# Mutating a minibinder against ribosomal RNA large subunit methyltransferase H

The target is ribosomal RNA large subunit methyltransferase H from an unclassified member of the Bdellovibrionales.

Target sequence: MKCGFYFLRGKTSAWAEAAAEEYTTKISNYIPFKREGLKSKLAERSKFEEKRRAEAEAILSKINPRDFVILFDESGRAFKNSIEFSREIVKTIESGANRLVFIIGGPYGFDERVTAVARARWSLSLLTMNHHVAQIAALEQIYRALTIWKGVPYHN

Starting binder: QEEEEDIDEWARRFEEMFERYENGEITKEELFRFLMSEFGEELFDRLFERLSLELIFKFVRLLAQ

Backbone model:
């Protein structure tokens, strides 16, 4: 089982990159893990819809037909608590998928072509305040699920 | 200049508010209300650049509960 984590690259944030590197290291101890920022091809002045389509092209270039694709999206399924969330991630890991792919949405949301290939859309409902915080919280949730999967004390 | 001074003060206030939360003096909701009422996305990044990585991890773990 391998895991990919993709997000739309925007303005650089030193605190967010430092935090993400720490989580990448910790997650990699449990499962082969790759975190990669994606760049869309369009200029900043492009229309909303053109940007959304360009982001979709970047996302789709990283996805294979057999991937188990999970989108982190504000409109996705909300979980009661982090334990319930972790159980869903563990179920996915144990499902026998070859590769698990998490994708963090950009400010323009997901194009229909991306949602059409996704196996799930999940909400990190506490994360509307900052896009970098959303990414780091997603990484924390993934790491927490891995510690629960292997019975390592961390959750509490 | 004025904005940077405000961010340093807000960082100190956030550290104090988080400590009060850890000590049981304020609730998780009161802590989040402080953050959500005071900062847009860009100012939030500037605040977090002032915080230690240790405090950032504590906060993110709280969010993920």
């Amino acid at each position: 089982m391998k895991c990919g984590f993709y997000f739309l690259r925007g303005k650089t944030s030193a605190w967010a990159e430092a935090a993400a590197e720490e989580y990448t290291t910790k997650i990699s101890n449990y499962i082969p893990f790759k975190r990669e920022g994606l760049k869309s091809k369009l200029a900043e002045r492009s229309k909303f819809e053109e940007k959304r389509r360009a982001e979709a092209e970047a996302i789709l270039s990283k996805i294979n037909p057999r991937d188990f694709v999970i989108l982190f999206d504000e409109s996705g399924r909300a979980f009661k608590n982090s334990i319930e969330f972790s159980r869903e991630i563990v179920k996915t890991i144990e499902s026998g998928a070859n590769r698990l792919v998490f994708i963090i949405g950009g400010p323009y949301g997901f194009d229909e072509r991306v949602t059409a290939v996704a196996r799930a859309r999940w909400s990190l409902s506490l994360l509307t305040m900052n896009h970098h915080v959303a990414q780091i919280a997603a990484l924390e949730q993934i790491y927490r699920a891995l510690t629960i999967w292997k019975g390592v004390p961390y959750h509490n | 200049q004025e904005e940077e001074e405000d961010i340093d003060e807000w960082a100190r206030r956030f550290e104090e508010m988080f400590e009060r939360y850890e000590n049981g003096e304020i609730t998780k909701e009161e802590l989040f209300r402080f953050l959500m009422s005071e900062f847009g996305e860009e100012l939030f990044d500037r605040l977090f650049e002032r915080l230690s990585l240790e405090l950032i991890f504590k906060f993110v773990r709280l969010l993920a509960q």

All structures and binding changes here are computed predictions, with nothing measured at the bench.

## Helices 3 and 4

The first variant pairs D45L with R61H. Binder D45, on helix 3, hydrogen-bonds to target W15, N130 and H132, while R61, on helix 4, meets target E140, R144 and Y154. If tested, the pair should come out far behind the starting design, our incumbent. No reliable complex emerges. Leucine cannot make aspartate's side-chain hydrogen bonds, but either mutation could be responsible.

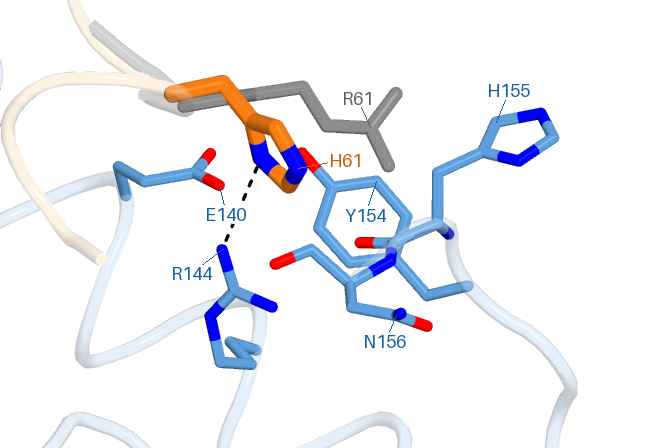
R61H beside target E140, R144 and Y154, with the old side chain gray, the new one orange and target residues blue. Here and below, any dashes link polar atoms that lie close in one sampled model; some don't hold up in repeat predictions, and the text doesn't count them.

Next come E42D, F48S and E49M. Binder E42 grazes target K11, F48 rests on target W15, and E49 hydrogen-bonds to the backbone of target A14 and W15. With these mutations, the binder is predicted to grip far worse. Its placement becomes uncertain, plausibly because W15 loses both a hydrophobic neighbor and a backbone partner.

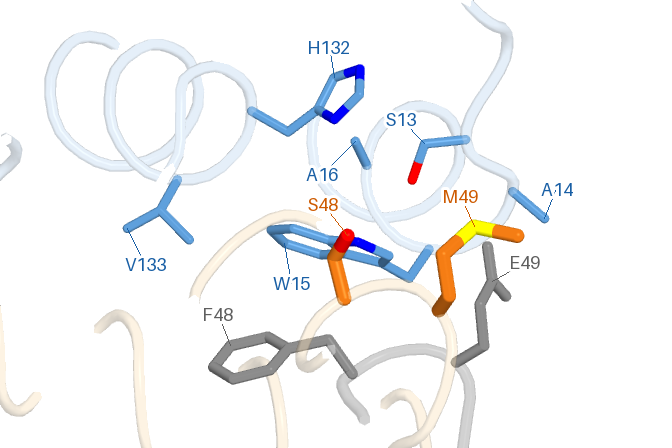
E49M and F48S, overlaid on the earlier pose, near target A14 and W15.

F59W and V60A redistribute bulk along helix 4, where F59 brushes target M129 and V60 sits against target I136 and E140. In the model, the pair hinders binding. W59 reaches target W15 and V133, but A60 scarcely meets its neighbors, and binder R61 loses its bond to the target Y154 backbone. The added ring probably cannot repay the packing lost at 60.

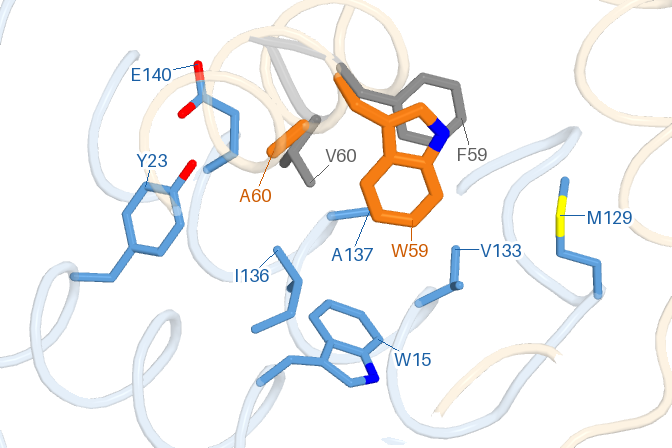
V60A and F59W among target W15, V133, I136 and E140.

F48W and I56T alter two binder residues that lean on target W15. Predicted affinity comes out far behind the incumbent's, with no dependable pose. A larger ring may crowd W15, or threonine may be too polar beside it.

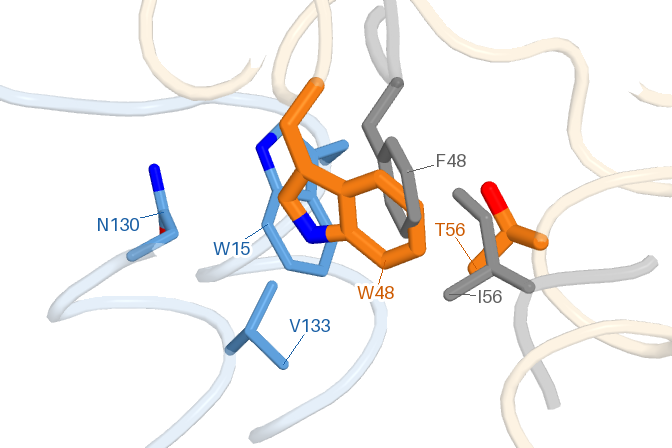
F48W and I56T, overlaid on the earlier pose, around target W15.

F57Y and R61Y put two tyrosines on helix 4. F57 lies across target A19, E22 and Y23, and R61 hydrogen-bonds to target Y154. The change is computed to be strongly affinity-reducing. Y57 keeps its packing and adds a hydrogen bond to target E22, while Y61 touches Y154 without bonding to it. That loss may matter, though a cost from the hydroxyl at 57 cannot be excluded.

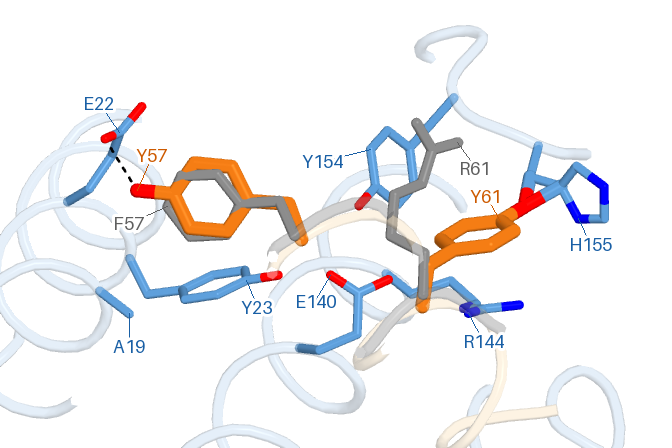
R61Y and F57Y with target E22, Y23, R144 and Y154.

F44K and F57N replace the binder ring on target M129, N130 and V133 and the one on target A19, E22 and Y23. Make both, and predicted binding goes down sharply. The model finds no convincing arrangement, as one might expect when polar side chains replace two packing groups.

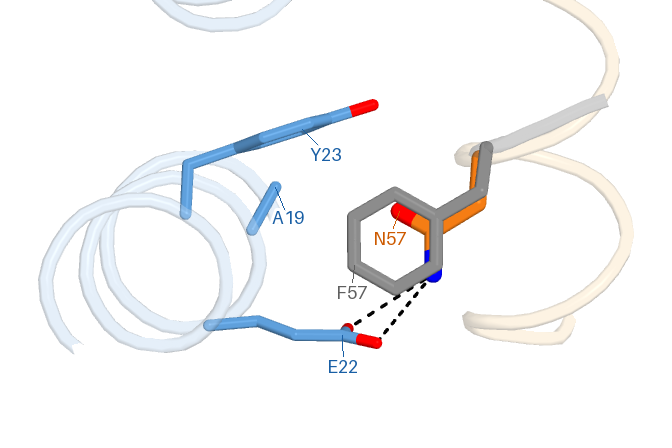
F57N beside target A19, E22 and Y23.

## Around target M129, N130 and I136

F44L and V60I keep both positions hydrophobic. Binder F44 covers target M129, N130 and V133, and V60 meets target I136 and E140. This variant should come out ahead, and it becomes the incumbent. L44 gives up V133, I60 keeps valine's partners, and binder D45 now packs against target H132. Isoleucine may fill its site better, or leucine may let helix 3 settle.

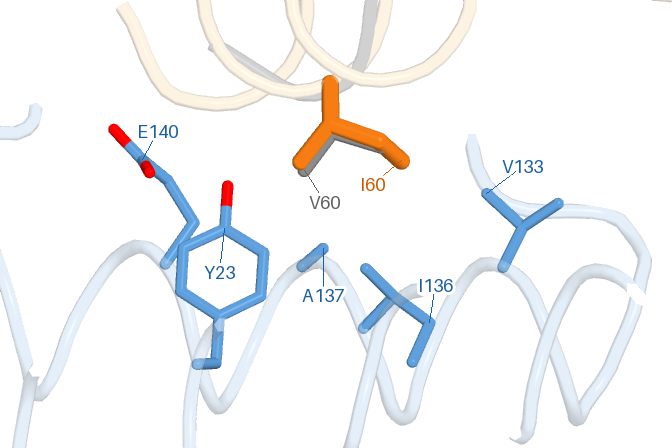
V60I among target V133, I136 and E140.

On that background come E41L and L53I. Binder E41 hydrogen-bonds to target H131 and, through its backbone, to N130; L53 rests on target A18 and A19. The modelled grip is far worse. L41 keeps the backbone bond but trades H131 for target M129, I53 merely grazes target W15, and binder D45 loses its N130 bond. Both helices seem less well seated.

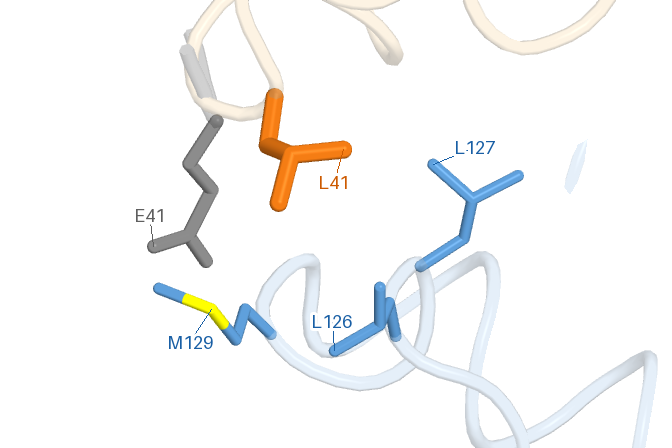
E41L near target L126, L127 and M129, with the old binder overlaid on the new pose.

E49Y and R61Q remove two binder charges, one bonded to the backbone of target A14 and W15, the other to target Y154 near the like-charged K26. Together they are predicted to hinder binding severely. No trustworthy pose remains, so any relief of repulsion is presumably outweighed by lost hydrogen bonds or tyrosine's bulk.

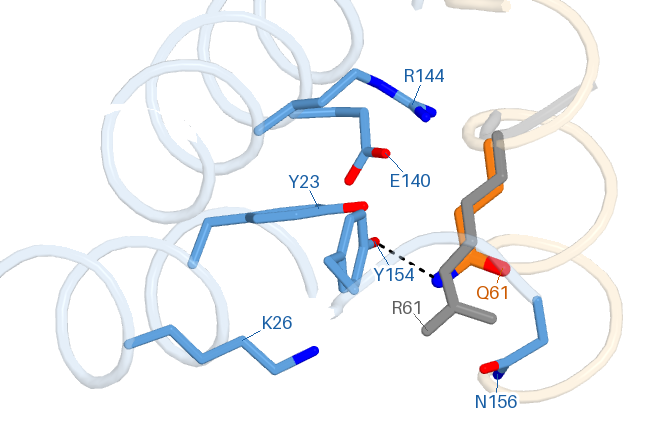
R61Q among target K26, E140, R144 and Y154.

E41R, F48M and A64S change residues that contact target N130 and H131, W15, and Q141, respectively. Computed affinity comes out behind the incumbent's. R41 bonds to the target M129 backbone and leaves H131, M48 stays on W15, and S64 keeps its backbone bond to Q141 but loses the packing. The cost may be spread over these losses.

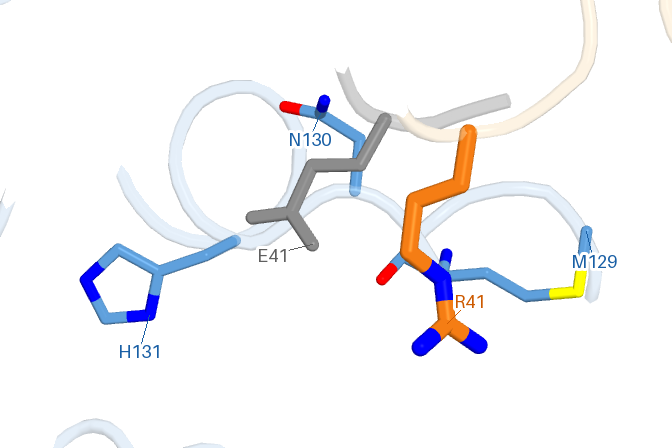
E41R beside target M129, N130 and H131.

## Target W15 and V133

L35V, E49D and I56V each trim one carbon. Binder L35 touches target M129, E49 holds the backbone of target A14 and W15, and I56 leans on W15. The trio is predicted to enhance affinity and is carried forward. V35 loses steady contact, D49 keeps the backbone bonds, V56 stays on W15, and binder I60 now reaches that residue too. Shorter side chains may allow a closer approach.

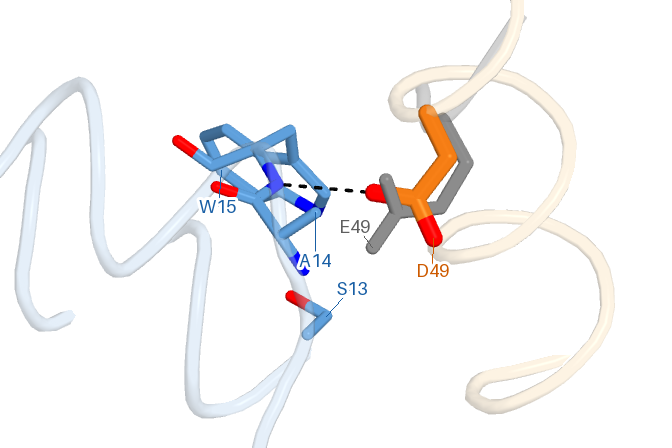
E49D beside target S13, A14 and W15.

E41D and L63V shorten two more: E41, bonded to target N130 and H131, and L63, which skims target L126, M129 and V133. Predicted binding stays put, and so does the incumbent. D41 loses H131 while V63 settles against V133, so a loss and a gain may cancel.

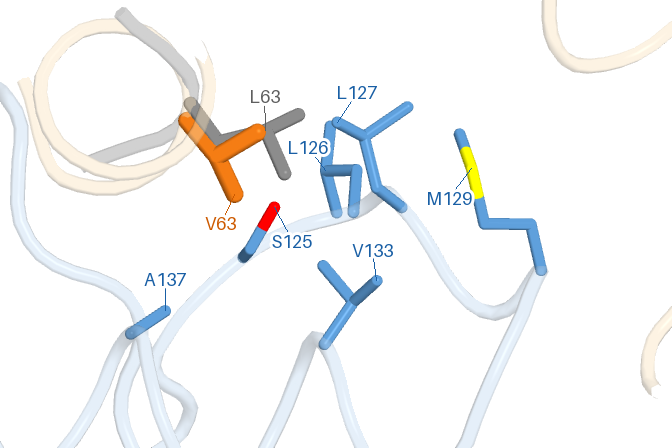
L63V near target L126, M129 and V133.

E42M, L44F and F48W all fall on helix 3. Here E42 forms a salt bridge with target K11, L44 contacts target M129 and N130, and F48 covers target W15. If tested, this variant should fall far behind. It cannot be placed with confidence. Both variants containing W48 fare this way, which suggests crowding, although neither isolates it.

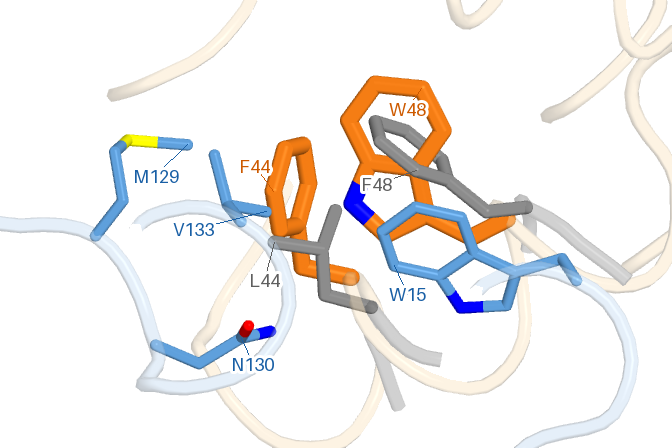
L44F and F48W with target W15, M129, N130 and V133.

G40S changes a binder loop residue with no lasting target contact, and F48L replaces the ring against target W15. With both, the binder is expected to grip better, and it becomes the incumbent. S40 stays out of contact and L48 still meets W15, while binder D49 gains a hydrogen bond to target S13 and I60 reaches target V133. Leucine may fit more neatly, though serine could act through the loop's shape.

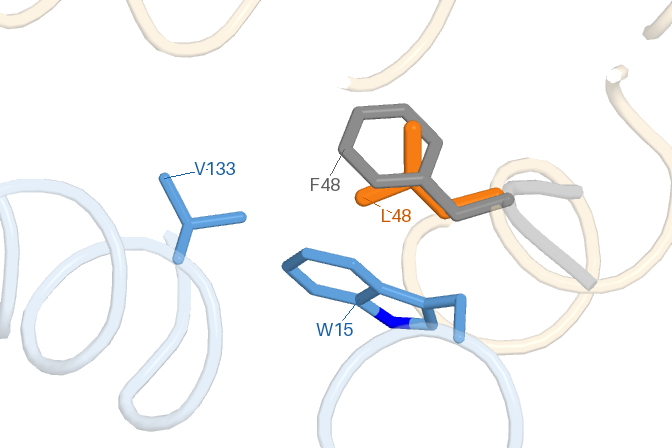
F48L beside target W15 and V133.

## Helices 1 and 2 and the M129 edge

D6K and M36Q come next. Binder D6 has no steady target partner, whereas M36 lies against target M129. The pair hinders binding in the model. Neither new residue holds a contact, and the binder loses its D49 bond to target S13 and its I60 packing on target V133. Removing hydrophobic cover from M129 is one possible cause.

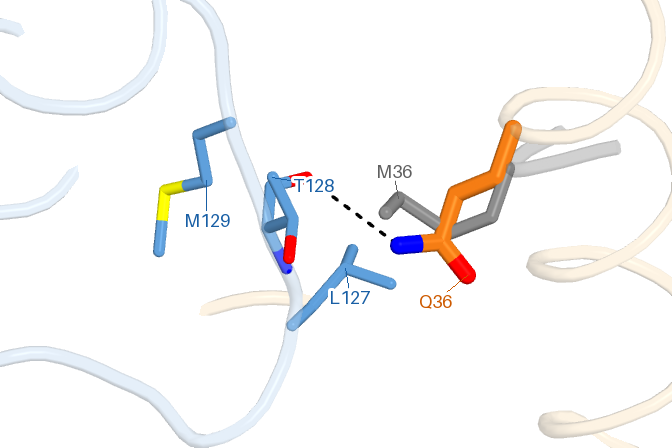
M36Q near target L127, T128 and M129.

M36Q returns with E16A and L63V. Binder E16 is off the interface, M36 touches target M129, and L63 now rests on target L126 and M129. Predicted affinity comes out even, and the incumbent stays. This time Q36 packs against M129, while V63 shifts to target V133. Glutamine thus seems tolerable in some settings, and D6K may share the blame for the previous result.

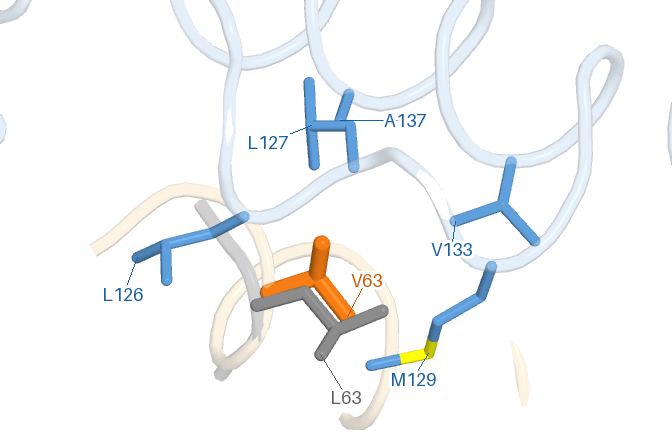
L63V among target L126, M129, V133 and A137.

F18L changes a helix 1 residue without steady target contact, and E41D shortens the glutamate bonded to target H131 at both side chain and backbone. The change is computed to reduce affinity. D41 holds only target N130, and binder L44 and L63 leave target M129. Aspartate looks too short for H131, but it came out level alongside L63V, so F18L may also contribute through the binder's fold.

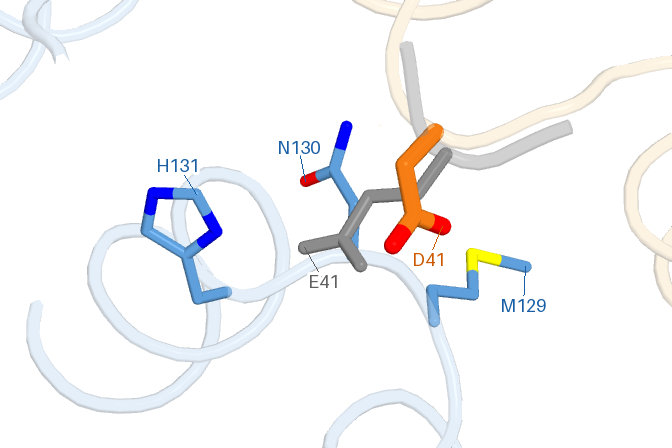
E41D beside target M129, N130 and H131.

## The whole interface

The best design carries L35V, G40S, F44L, F48L, E49D, I56V and V60I. It is predicted to bind far better than the start, with a confidently modelled interface.

Final binder: QEEEEDIDEWARRFEEMFERYENGEITKEELFRFVMSEFSEELLDRLLDRLSLELVFKFIRLLAQ

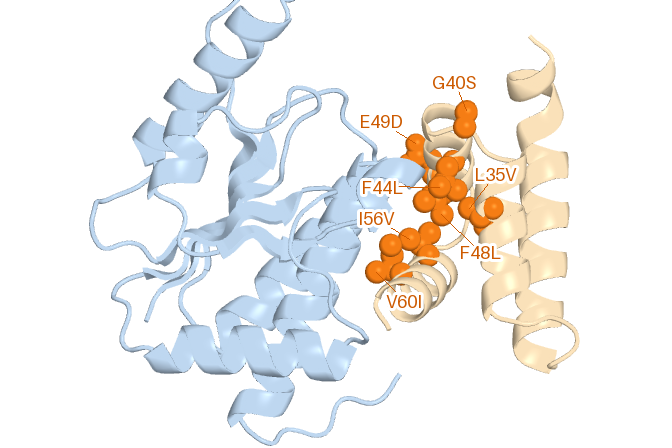
The final complex, with the target pale blue, the binder pale orange and side chains that differ from the start as orange spheres.

The predictions favor moderately sized aliphatic side chains around target W15: binder L48, V56 and I60, the last also reaching target V133, I136 and E140. Target M129 takes hydrophobic cover from binder F32, V35, M36, L44 and L63, with some latitude at 36 and 63. Binder L53 and F57 lie along the target helix from A18 to Y23, and little A64 sits against target Q141.

They also favor keeping the polar anchors: binder E41 for target H131, D45 for target W15, N130 and H132, a carboxylate at 49 for target S13 to W15, and R61 for target Y154. They disfavor variants that strip those hydrogen bonds, put tryptophan at 48, shrink 60 to alanine, or make 44, 48, 56 or 57 more polar. Because every variant combines mutations, each single-position preference remains an inference.